The target is a bacterial DinB family protein: MNELASHLKQIQRAFEGEAWHGPSLMEALDGVDCHMAKRHHVQGVHSIWEIALHTVAWKRAVTHWLESREFTVDEADNFPKPEEGDDAEWEHVLNALRVAQAELLAVVARLTNEKLYQSPPGRETVYSDYLFGIVHHDLYHAGQISLLKKAAQVEFSGGGIK

The starting binder is a nanobody: QVQLVESGGGLVQAGGSLRLSCAASGSRIYIADVGWYRQAPGKQRELVAAITIGGVIEYADSVKGRFTISRDNAKNTVYLQMNSLKPGDTAVYYCNLKRWGTKGSEDYWGQGTQVTVSS

Predicted structure:
């Protein structure tokens, strides 16, 4: 098992799951409907919907970095806010996340071990650090989503947070 | 039913500017990748500019620095500001919206708007 293969395995586990790391990103999103996703259950904290879209944005940006493609990021859209999202729109968000993951994995799989300690043109960060970042980012937000689901459960139990 | 309606095309002299608009209905643009493509006679349709979910923006090399893509999520509208136009920019410009359903990608296209740049 080479270093790249280990990165691929960890990237897949952080997203799809195995019991090893606690809830993965998609396991944390399991059972979340559009109503739970779009509400702000904790003051000063992004909704689950905003976090999901942010995670799509992050995977797209890293994919471009790994491909040495030129792009910019509109920071105003980094946590896009739904206004009146429904179940169909929420399903499209979840599918966009799955596609962003699959495209990212395909780019990572085309790297070589020799490239891991090189940087994309114009960047100081080495490829290996981007690959660790993918894992850390998914688990960080999976933790946030898991807490927000519990906050939503308290709200529905009549203990509403004001 | 997703519909995309382009507007803002026309005839303009070289060095001039145009702003294209694409009004979307039946889908919100913030959950999709949106972009502008163009097709000149006898040529293949090519990407001009795209903006993805979460704001990742790309441009074709031939338009970098001259064209700016943007969107207004509240109006559900995508824009293309085209400055310093050249005769080589003459084409039909198409708006595209791409999102992902349970069965794969869903691509939607507008009818196109003609841009003609005279020398």

The site combines a helical surface of the target, including L53, R60, H64, H92 and N95, with a loop running through T72, D74 and P82. The nanobody's CDR1 sits near target P82 and E89, CDR2 follows the target backbone at T72 and D74, and CDR3 lies against target H92 through V99. Residues are numbered sequentially along each chain, not by an antibody scheme.

Every structure and outcome described here is a computational prediction, not a measurement. Each design is made from the best one so far, called the template, and compared with it.

## Design 1: positions 54 and 102

Changing G to N at position 54 and T to H at position 102 is computed to be strongly unfavorable. In the template, binder G54 skims target A57, V73 and D77, while binder T102 grazes target E91 and N95. Both replacements add bulk, and crowding is plausible where glycine had no side chain to accommodate. The variant cannot be placed reliably on the target, however, and neither mutation can be singled out.

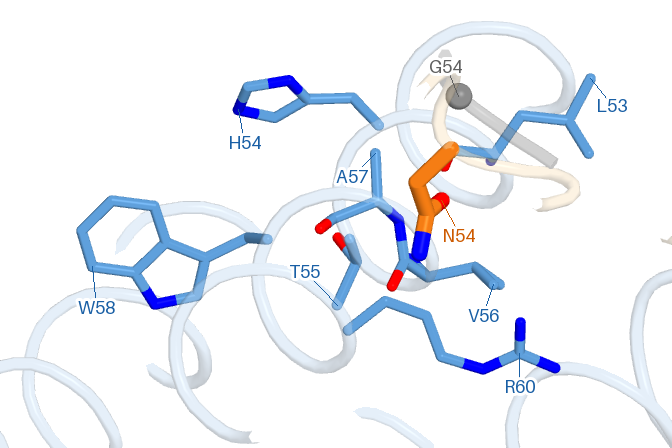
G to N at binder position 54, overlaid on the template's pose near target L53, A57 and R60, with the old side chain gray, the new one orange and target residues blue. Only one of the repeated predictions is pictured each time, with dashes for its possible hydrogen bonds; the text counts only contacts that most of the models share.

## Design 2: position 30

Y to K at position 30 is expected to hurt. The binder's tyrosine rests against target W49, L53, P80 and P82, a nonpolar patch suited to a ring. Lysine gives this up for a hydrogen bond to the backbone of target K81. Binder I31 also loses target H92 and V93, and binder N73 loses its hydrogen bond to target D77. The new polar contact apparently cannot repay these losses.

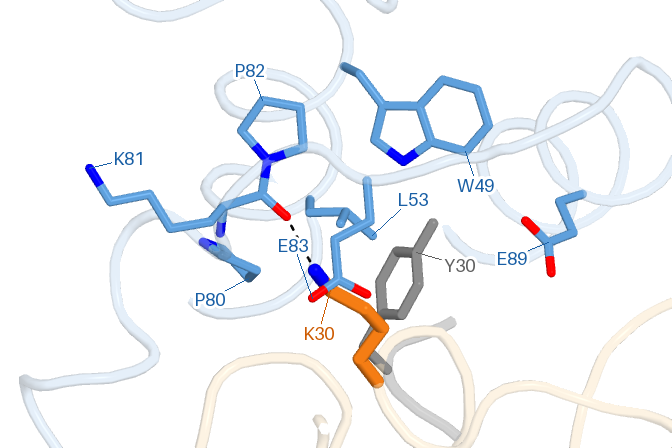
Y to K at binder position 30, with target W49, L53, K81 and P82.

## Design 3: positions 54 and 100

G to L at position 54, together with W to E at position 100, is expected to hurt severely. Binder W100 covers target N95, A96 and V99, a largely nonpolar surface that offers little to a carboxylate. Leucine also brings bulk to the spot where binder G54 approaches the target. Either could explain why no dependable binding pose emerges.

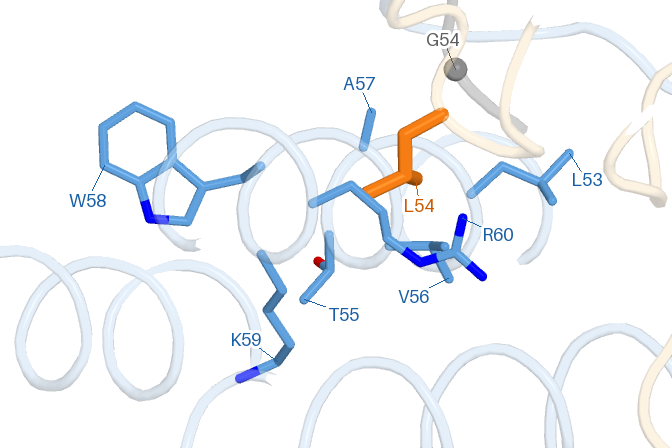
G to L at binder position 54, overlaid on the template's pose near target V56, A57 and R60.

## Design 4: positions 28 and 106

The pairing of R to M at position 28 with E to I at position 106 is computed to be highly unfavorable. Binder R28 lies against target E89, and binder E106 only brushes target H92. Methionine removes a positive charge beside an acidic stretch of the target, which may matter. The new arrangement is too uncertain to separate that effect from the isoleucine's.

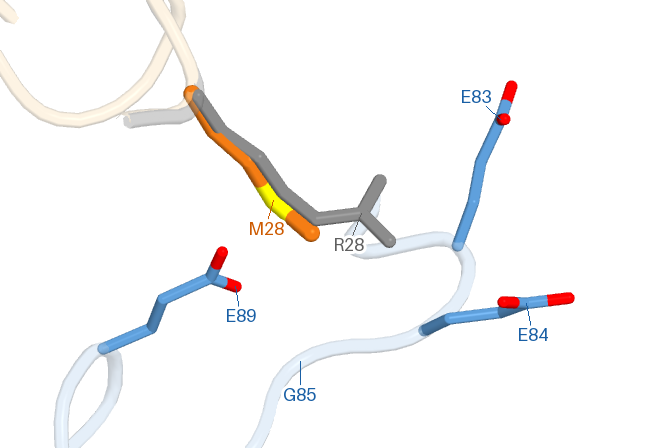
R to M at binder position 28, overlaid on the template's pose near target E83, E84 and E89.

## Design 5: positions 30 and 99

With Y to R at position 30 and R to S at position 99, the design is expected to suffer badly. Arginine, like lysine earlier, puts a charge where the binder's ring met target W49, L53 and P82. Serine is probably too short to reproduce binder R99's contact with target H92. The prediction yields no trustworthy complex, so their shares remain unknown.

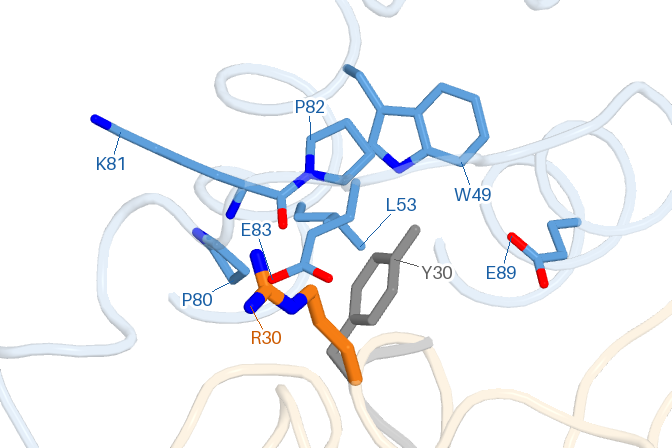
Y to R at binder position 30, overlaid on the template's pose near target W49, L53 and P82.

## Design 6: position 28

R to K at position 28 is computed to be about neutral. The binder's lysine lies against target E89 just as arginine does, suggesting that either long, positive side chain serves here. The starting sequence remains the template.

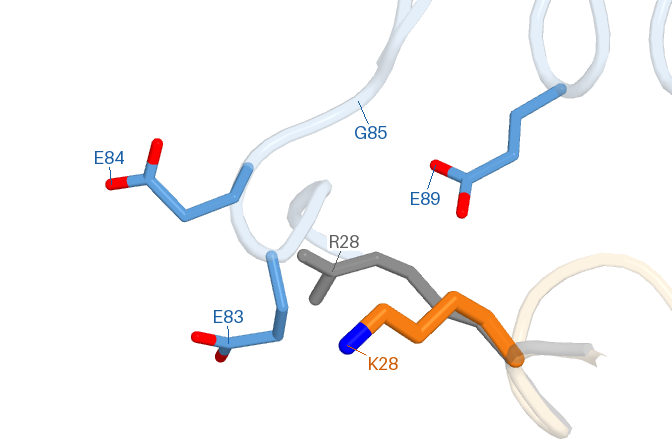
R to K at binder position 28, with target E83, E84 and E89.

## Design 7: positions 53 and 100

Combining I to V at position 53 with W to F at position 100 is computed to be favorable. In CDR2, the shorter valine keeps its contact with target V56 but gives up target L53. In CDR3, phenylalanine covers target N95, A96 and V99 as tryptophan does, preserving the backbone hydrogen bonds to target H92 and N95. Elsewhere, binder R28 gains a salt bridge with target E83. The smaller side chains may let the binder settle differently, though neither earns the credit alone. This design becomes the template.

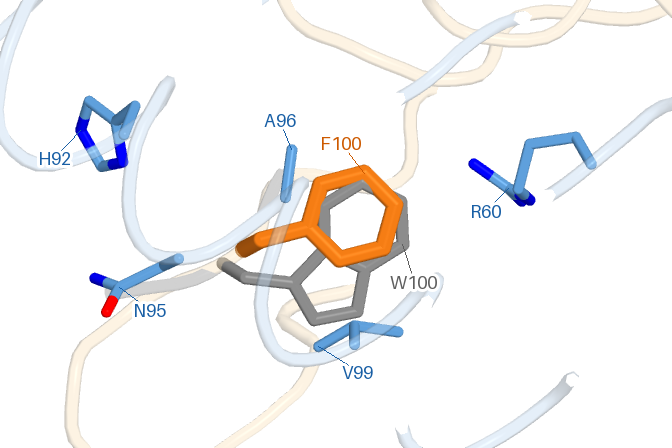
W to F at binder position 100, with target H92, N95, A96 and V99.

## Design 8: positions 28 and 102

R to N at position 28 and T to G at position 102 are together expected to hurt greatly. Short, neutral asparagine cannot replace binder R28's salt bridge with target E83. Glycine removes little contact, since binder T102 hardly reaches target E91 and N95, but it may loosen CDR3. Without a credible pose for the variant, both explanations are tentative.

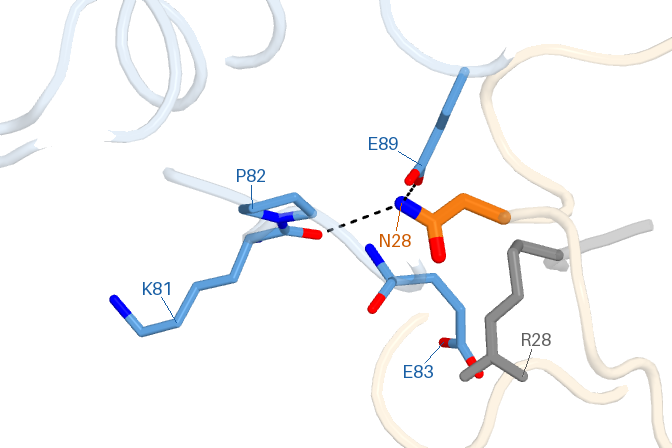
R to N at binder position 28, with target P82, E83 and E89.

## Design 9: position 57

The mutation I to K at position 57 is computed to be unfavorable. The binder keeps its backbone hydrogen bond to target T72, and lysine adds a salt bridge with target D74. However, binder G55 loses its backbone hydrogen bond to that same D74. Binder Y30 also shifts, gaining contact with target W49 but losing a hydrogen bond to target E89. These losses seem to outweigh both the new charge pair and the separation of binder D61 from the similarly charged target E70.

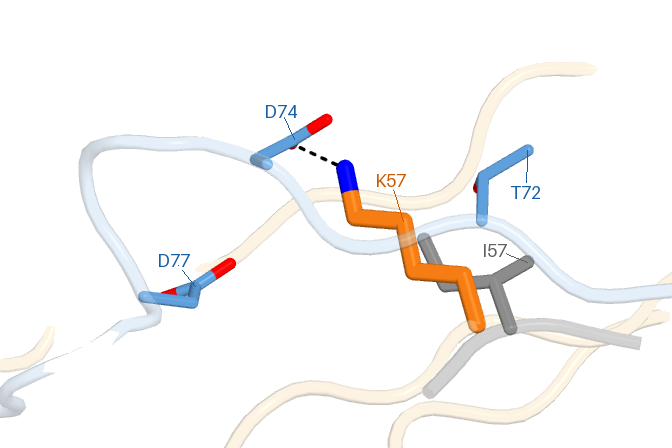
I to K at binder position 57, with target T72, D74 and D77.

## Design 10: position 100

On its own, F to L at position 100 is expected to hurt substantially. The template's ring spreads across target N95, A96 and V99, whereas the leucine variant finds no well-defined placement. Since tryptophan also occupies this site, a broad aromatic face seems to supply something that a branched hydrophobic side chain cannot.

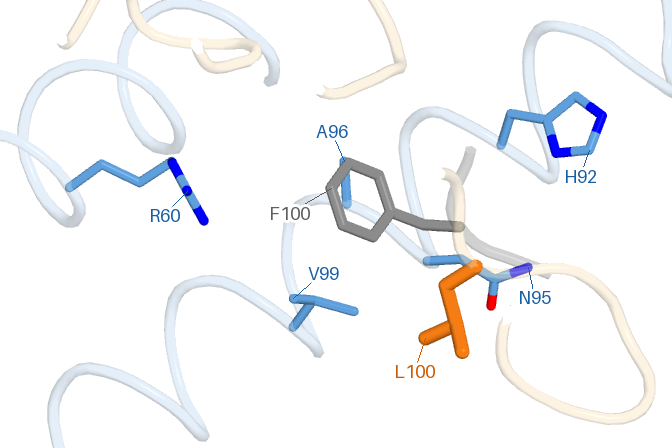
F to L at binder position 100, with target N95, A96 and V99.

## Design 11: positions 54 and 57

Making G to N at position 54 alongside I to V at position 57 is computed to be very unfavorable, and leaves the binding geometry unresolved. Binder I57 meets target T72 through its backbone, which valine could in principle do too. Suspicion therefore falls on replacing binder G54, close to target L53, A57 and D77. Every design that replaces this glycine has fared much worse, although each carries a second mutation.

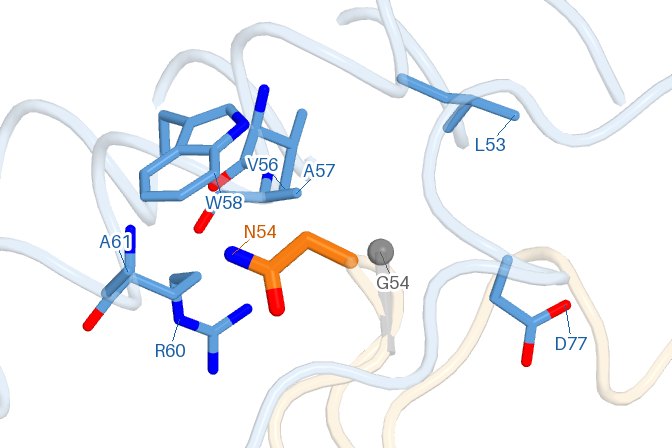
G to N at binder position 54, overlaid on the template's pose near target L53, A57 and D77.

## Design 12: positions 99 and 100

R to K at position 99 plus F to H at position 100 is expected to hurt markedly. Local contacts do not explain this: lysine still touches target H92, and histidine retains the backbone hydrogen bonds and the contacts with target N95, A96 and V99. Farther away, binder V56 loses target A61 and H64. A smaller, more polar ring may suit the A96 and V99 surface poorly, but the lysine could also contribute.

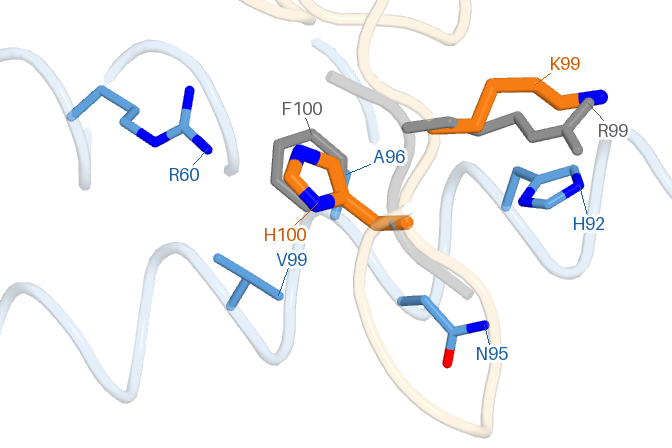
R to K at binder position 99 and F to H at position 100, with target H92, N95, A96 and V99.

## Design 13: positions 99 and 102

Introducing R to E at position 99 and T to P at position 102 is expected to help. The contacts change little. The binder's glutamate lies against target H92 as arginine does, while proline grazes target H92 in addition to E91 and N95. Proline may stiffen CDR3, or glutamate may better complement the histidine, but their effects cannot be separated. Both mutations pass into the template.

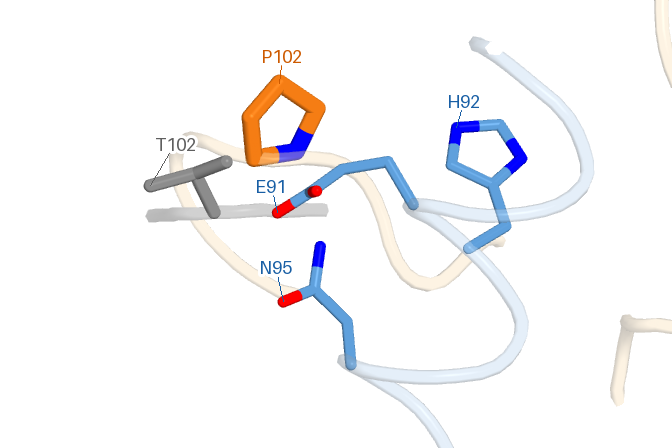
T to P at binder position 102, with target E91, H92 and N95.

## Design 14: position 52

T to L at position 52 is computed to be favorable. Binder T52 scarcely reaches target R60, whereas the longer leucine sits against it. Arginine has a hydrocarbon stem beneath its charged tip, and covering that stem plausibly accounts for the gain. The leucine is carried forward.

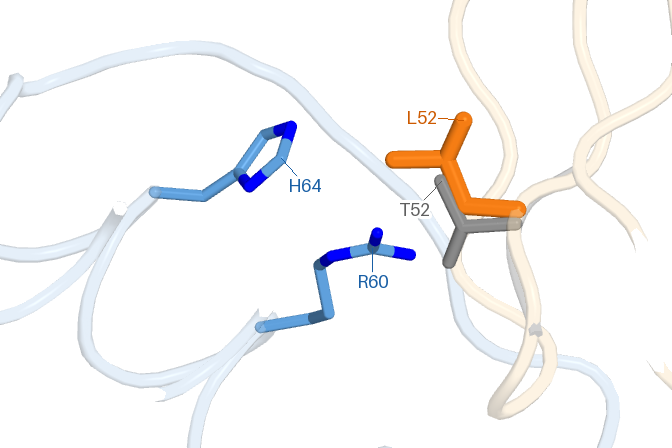
T to L at binder position 52, with target R60 and H64.

## Design 15: position 28

In this template, R to K at position 28 is expected to make little difference. The binder's lysine keeps the contact with target E89 and the salt bridge with target E83, and adds a bridge to target E84. That addition brings no clear benefit, perhaps because exposed charges are already well solvated. Arginine stays.

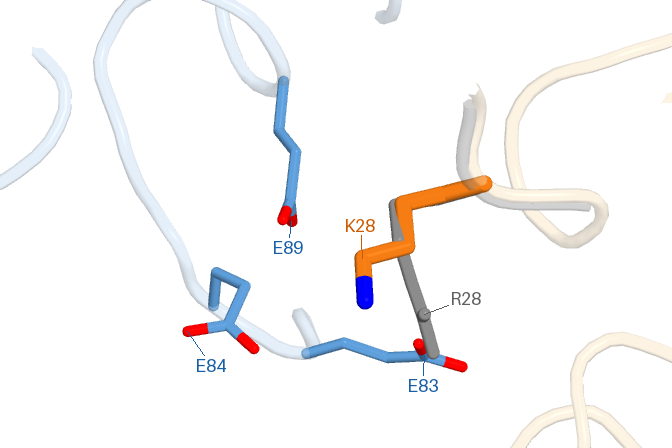
R to K at binder position 28, with target E83, E84 and E89.

## Design 16: positions 30 and 31

Y to F at position 30 with I to W at position 31 is computed to be unfavorable. Binder Y30 now touches target L53, P82, E83 and E89, hydrogen bonding to E89 and the backbone of E83. Phenylalanine, lacking the hydroxyl, trades all this for contact with target P80. The bulkier binder W31 gains target W49 and a hydrogen bond to E89, but loses H92.

Binder R28's salt bridge with target E83 also disappears, as do the contacts of binder V56 with target H64 and binder E99 with target H92. The pair appears to unsettle the wider interface, and neither mutation is kept.

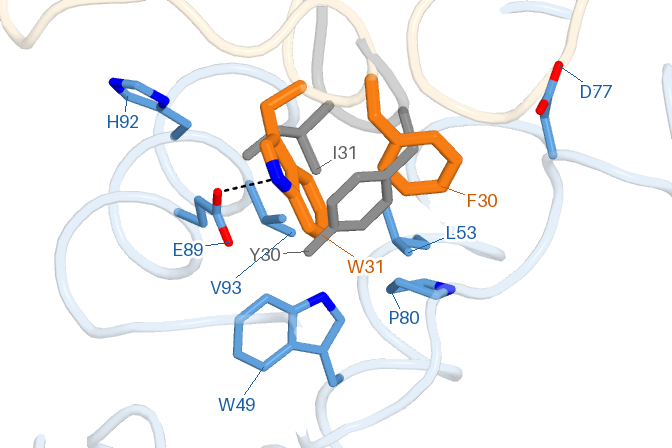
Y to F at binder position 30 and I to W at position 31, with target W49, L53, P80 and E89.

## The resulting binder

The best overall is design 14: QVQLVESGGGLVQAGGSLRLSCAASGSRIYIADVGWYRQAPGKQRELVAAILVGGVIEYADSVKGRFTISRDNAKNTVYLQMNSLKPGDTAVYYCNLKEFGPKGSEDYWGQGTQVTVSS

It carries L52, V53, E99, F100 and P102. It is computed to be far more favorable than the starting nanobody, and its interface is predicted with confidence.

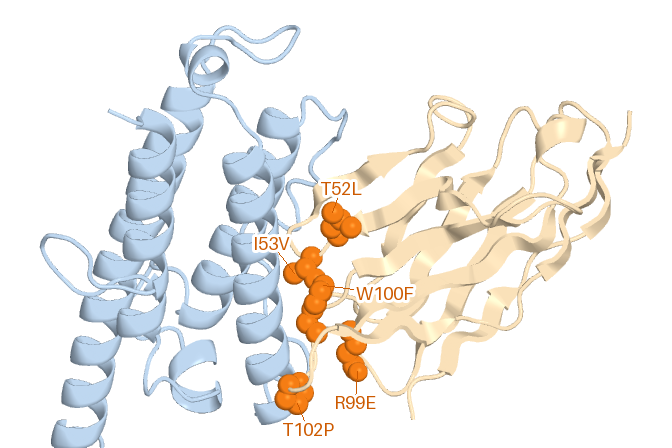
The whole final complex, with the target pale blue, the binder pale orange and side chains that differ from the start as orange spheres.

## What the target wants

In CDR1, the predictions favor arginine or lysine at position 28, facing target E83 and E89, and tyrosine at position 30, offering both a ring and a hydroxyl. Binder I31 supplies compact hydrophobic contact with target L53 and V93.

In CDR2, they favor leucine at position 52 against target R60, and backbone hydrogen bonds from binder G55 and I57 to target D74 and T72. Glycine at position 54 looks safest, though it is never varied alone. The binder's D33, E58, K64 and R71, also never varied, form salt bridges with target R60, R69, E70 and D77, respectively.

In CDR3, they favor phenylalanine or tryptophan at position 100, over target N95, A96 and V99. Binder V53 with F100, and E99 with P102, are supported only as pairs.

The predictions argue against lysine at positions 30 and 57 and leucine at position 100. Less directly, they discourage losing the charge at position 28, enlarging position 54, or putting a polar side chain at position 100.